Binder substitutions against an NlpC/P60 domain-containing protein

The target is an NlpC/P60 domain-containing protein from Gammaproteobacteria.

Target sequence: MPYMPVSARLACTTLLALGLVACSSRPPVADRPSAGPAAQPVRGGDPFQATSVTIRALGLVGTPYRYGGNTPDSGFDCSGLVTYVFADMLDLRLPRTSRELARVQGPKIAPERLSSGDLVFFGSGADVWHVGIYVGEGRFVHAPSSGGTVRLDALSNPYWQRHYSGAKRVL

Starting binder: MSPAQRFQYGLKQALVERLPRADEENRSGGLGDEEYRALRSIIEKIYRELSAEFDRLERERRQ

All structures and binding effects here are computed, not measured.

Q: Binder L39 rests against target L58 and V61, while binder V16 and D23 make no lasting contact. What does V16Y+D23E+L39K do?

A: Predicted affinity is lower than the starting design's, and no reliable pose emerges. Lysine's charge may suit these nonpolar neighbours poorly.

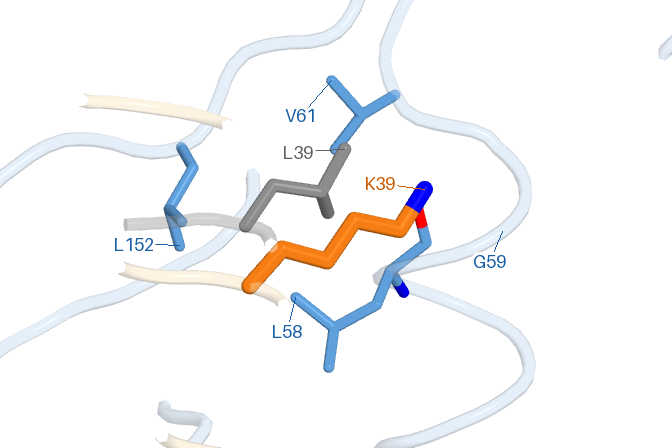
L39K near target L58 and V61, with the old side chain gray, the new one orange and target residues blue. These views use one predicted model apiece and draw its polar contacts as dashes; the discussion ignores those that don't recur across predictions.

Q: Binder A38 touches target R139, and binder R40 has no steady partner. How does A38Q+L39F+R40Q fare?

A: It underperforms badly in silico. Its placement is uncertain, but larger side chains at 38 and 39 could crowd the interface.

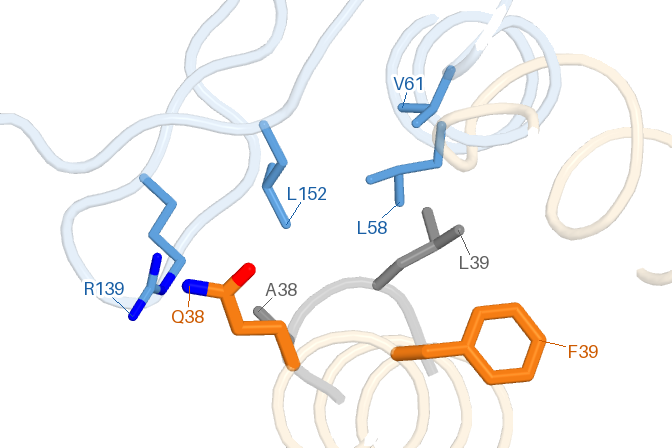
L39F+A38Q overlaid on the earlier pose, near target L58, V61 and R139.

Q: Binder E35 lies against target R151 and hydrogen-bonds to target L152's backbone, while binder I43 touches target L58. What about E35R+I43V?

A: The predicted effect is strongly negative, with no dependable pose. Arginine may repel target R151, and the shorter valine may loosen packing.

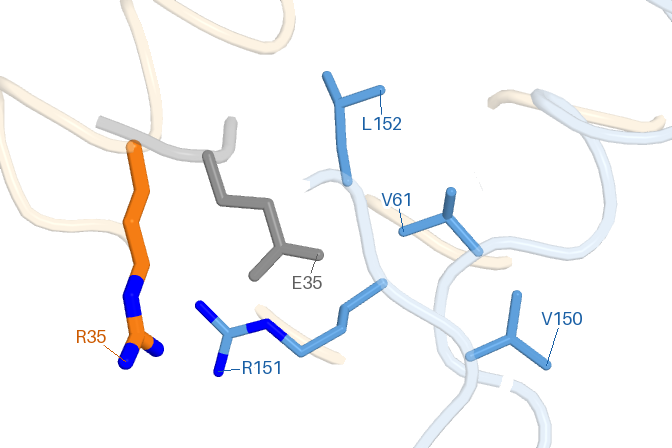
E35R overlaid on the earlier pose, near target R151 and L152.

Q: Binder P3 grazes target V42, and binder A38 meets target R139. What follows from P3D+A38L?

A: The pair is predicted to diminish binding. Without a trustworthy pose, contacts cannot explain why.

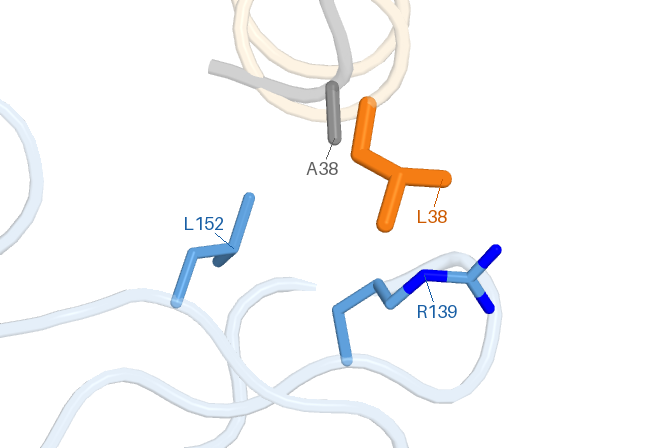
A38L beside target R139 and L152.

Q: Binder L11 touches target I55, and binder loop residue L31 has no regular contact. How does L11F+L31H+L39V compare?

A: It underperforms in silico. The geometry is unresolved, though valine may be too short to replace leucine against target L58 and V61.

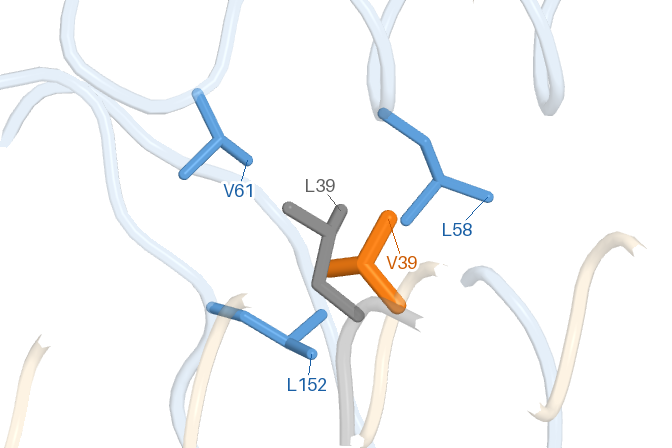
L39V superimposed on the earlier pose, near target L58 and V61.

Q: Binder Q13 brushes target R56, and binder E35 adjoins target R151. What does Q13E+L31F+E35R do?

A: Predicted affinity is much lower, and the pose is uncertain. Both trials containing E35R fall sharply, which suggests charge repulsion without isolating it.

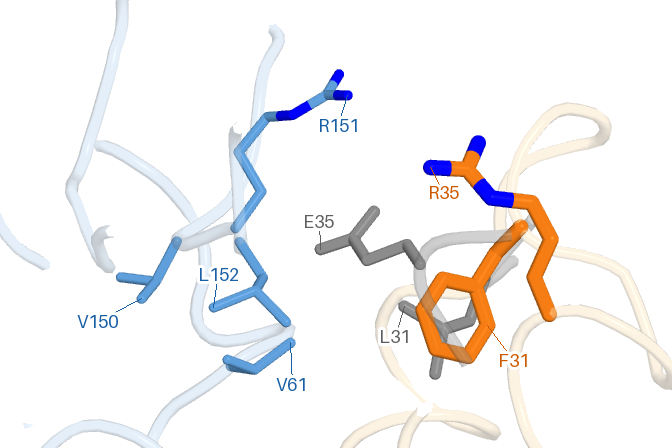
E35R+L31F overlaid on the earlier pose, with target V61, R151 and L152.

Q: Binder R18 hydrogen-bonds to the backbone of target G59 and V61. Binder E34 forms a salt bridge with target R139, and binder L50 touches target F48 and T51. What about R18L+E34V+L50T?

A: This is predicted to be harmful, leaving no reliable pose. Leucine's side chain cannot donate hydrogen bonds as arginine's does, which is one possible cause.

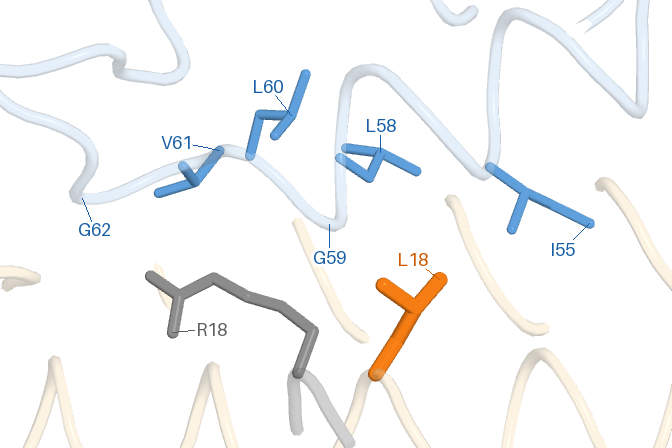
R18L near target G59 and V61.

Q: Binder E34 and A38 contact target R139, and binder E35 contacts target R151 and L152. How does E34D+E35Q+A38L fare?

A: Predicted affinity is about unchanged, so the starting design stays. In a shifted pose, binder D34 loses the salt bridge, Q35 keeps the backbone hydrogen bond, and L38 also reaches target L152. Position 35 may not need a negative charge, and leucine at 38 appears acceptable in some combinations.

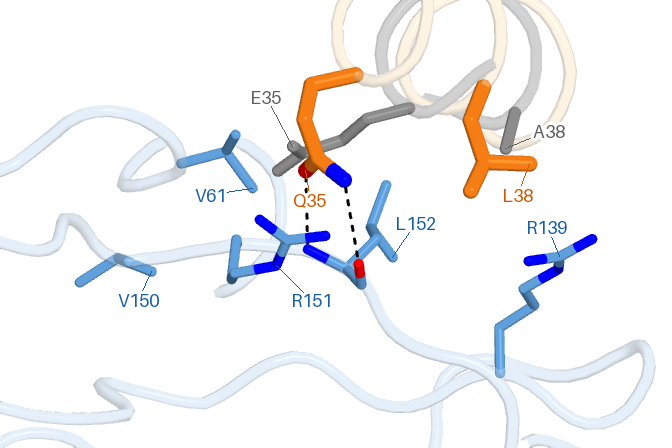
E35Q+A38L beside target R139, R151 and L152.

Q: Binder K45 skims target E137, while binder R18 bonds to the target backbone. What comes of R18V+L31D+K45H?

A: The predicted effect is negative. No clear pose emerges, but valine also lacks arginine's side-chain hydrogen-bond donors, which may matter.

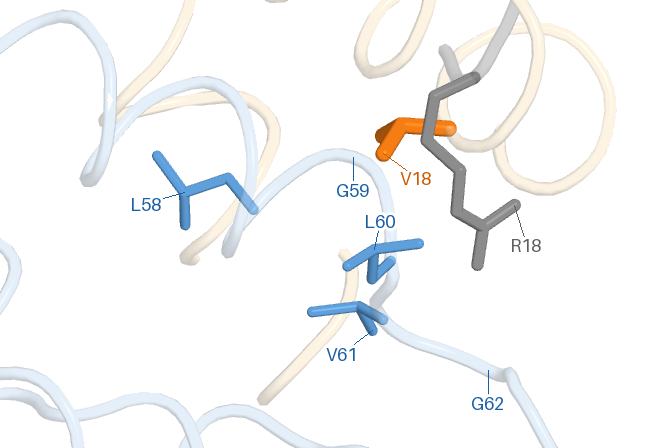
R18V superimposed on the earlier pose, near target G59 and V61.

Q: Binder R18 lies against target G59, and binder A38 against target R139. What does R18Q+A38Y do?

A: It is predicted to diminish binding, and its placement is doubtful. Glutamine can donate hydrogen bonds but may lack the reach, or tyrosine may be too bulky.

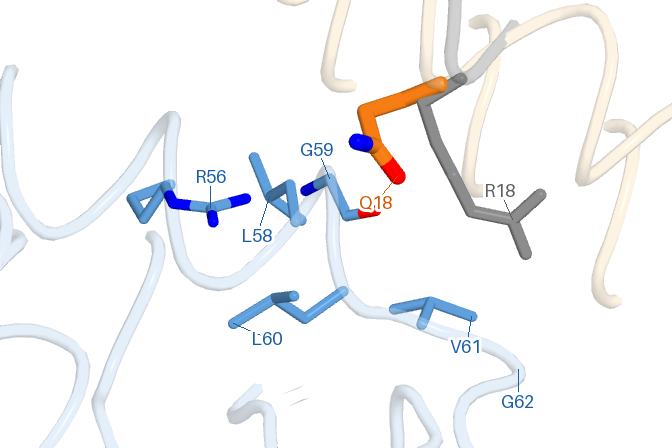
R18Q overlaid on the earlier pose, near target G59 and V61.

Q: Binder F7 nestles against target F48, T51 and S52. Binder Q13 grazes target R56, and binder N26 has no steady partner. How does F7E+Q13K+N26L compare?

A: Predicted affinity is lower, with no dependable pose. Replacing an aromatic ring with a carboxylate plausibly costs nonpolar packing.

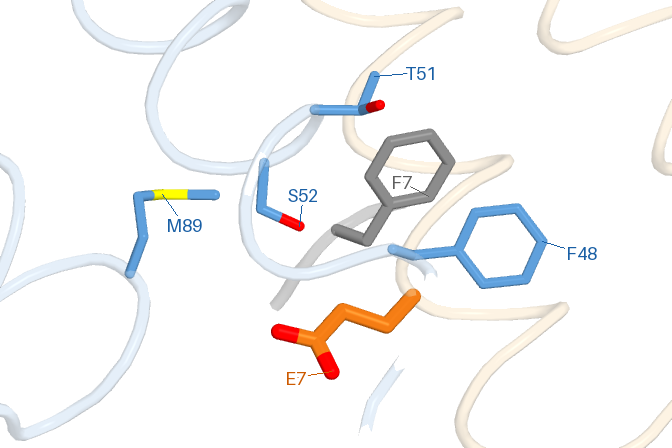
F7E overlaid on the earlier pose, near target F48, T51 and S52.

Q: Binder R6 touches target M89 and hydrogen-bonds to target D88's backbone. Binder I42 sits among target L58, R139 and L152. What about R6Y+E34K+I42R?

A: This is predicted to be very harmful. The pose is unresolved, but two new positive charges near target R139, one at a largely nonpolar site, are likely liabilities.

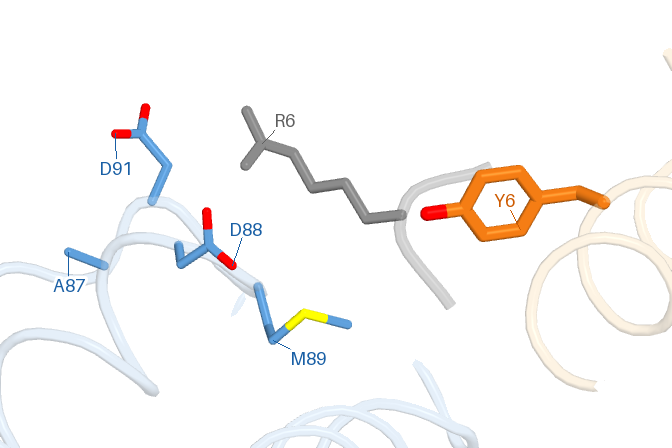
R6Y superimposed on the earlier pose, near target D88, M89 and D91.

Q: Binder E34 and A38 meet target R139, while binder K45 only brushes target E137. What does E34Q+A38D+K45R do?

A: It is predicted to be harmless, but is not carried forward. The pose shifts, binder D38 takes over the salt bridge to target R139, and binder R45 forms one with target E137. These may offset the contact lost at 34.

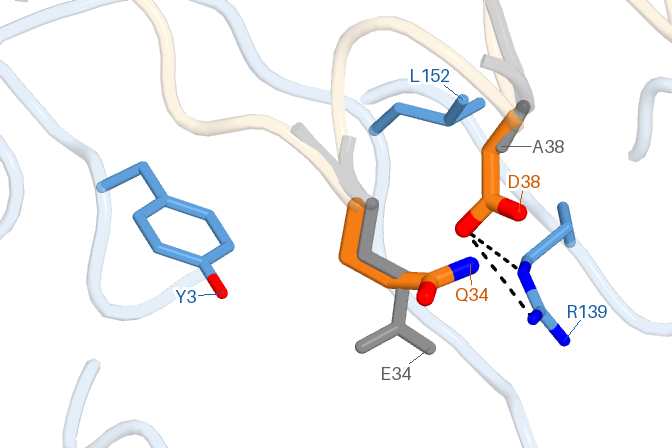
A38D+E34Q near target R139 and L152, with the old binder overlaid on the new pose.

Q: Binder I42 touches target L58, R139 and L152, whereas binder G30 and E53 make no lasting contact. How does G30A+I42L+E53D fare?

A: It greatly outperforms the starting design in silico and becomes the best design so far. Binder L42 keeps those neighbours and adds target V135, G136 and E137. As the pose shifts, binder Q8 reaches target F48, binder L15 reaches target I55, and binder R18 bonds to target L58's backbone, while binder R6 disengages. Leucine's branching may fit better here. However, alanine also restricts the binder's loop, and no substitution is tested alone.

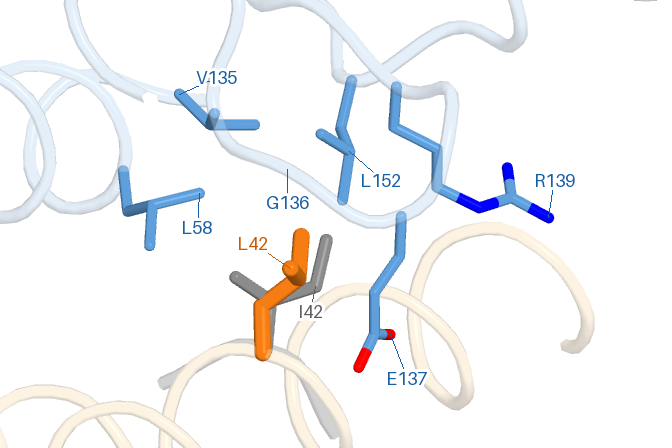
I42L among target L58, V135, G136, E137, R139 and L152.

Q: In the best design so far, binder L11 touches target S52 and I55, and binder K45 rests on target E137. What follows from L11S+K45R?

A: The predicted effect is neutral, and neither substitution is kept. In a shifted pose, binder S11 scarcely reaches target I55, while binder R45 forms a salt bridge with target E137. Loss and gain may cancel.

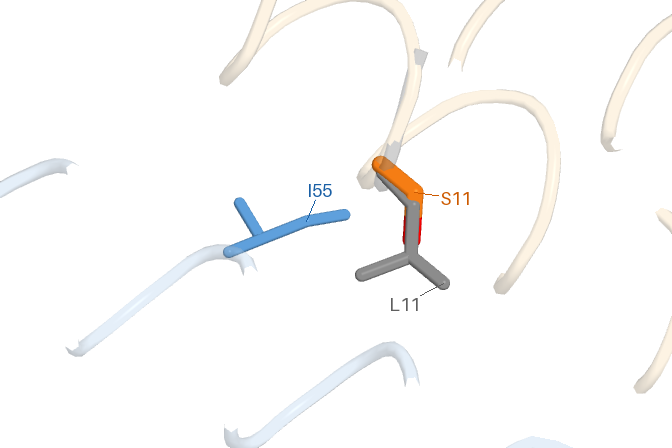
L11S beside target I55, with the old binder overlaid on the new pose.

Q: Binder Y9 has no steady partner, and binder L50 touches target F48 and T51. What does Y9R+L50M do?

A: The pair is predicted to boost binding, and both substitutions are kept. Binder R9 forms a salt bridge with target D88, despite sitting near the target's positive R56. The pose shifts, and binder R6 regains target D88 and M89 and pairs with target D91. Binder M50 makes no lasting contact, and the contacts recently gained by binder Q8, L15 and R18 disappear. The new salt bridges may outweigh these losses.

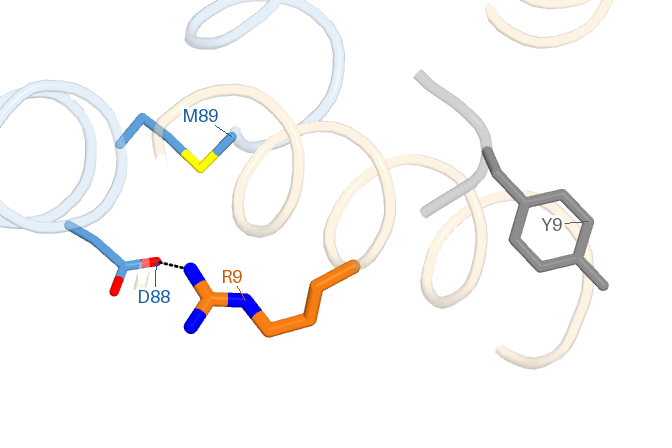
Y9R near target D88 and M89, with the old binder overlaid on the new pose.

The overall best design carries Y9R+G30A+I42L+L50M+E53D. Its interface is confidently modelled, and its predicted affinity is much higher than the starting design's.

Final binder: MSPAQRFQRGLKQALVERLPRADEENRSGALGDEEYRALRSLIEKIYREMSADFDRLERERRQ

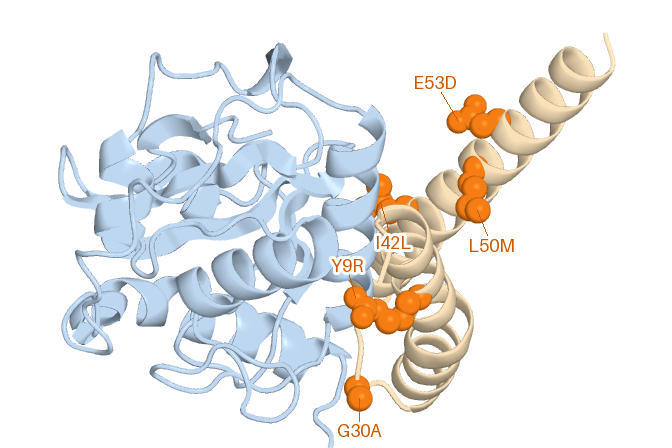
The final complex, with the target pale blue, the binder pale orange and side chains that differ from the start as orange spheres.

The predictions favor a nonpolar core, with binder F7, L39, L42, I43 and I46 covering the target's surface from F48 to V61 and its L152. Leucine is the preferred residue tried at binder positions 39 and 42, although every trial combines substitutions. Around this core, they favor arginine at binder positions 6 and 9 facing target D88 and D91, and at 18 reaching the target backbone. They also favor glutamate or glutamine at binder position 35, while the salt bridge to target R139 appears movable or replaceable. They argue against positive charge at binder positions 35, 39 and 42, an acid at 7, and shorter replacements for R18.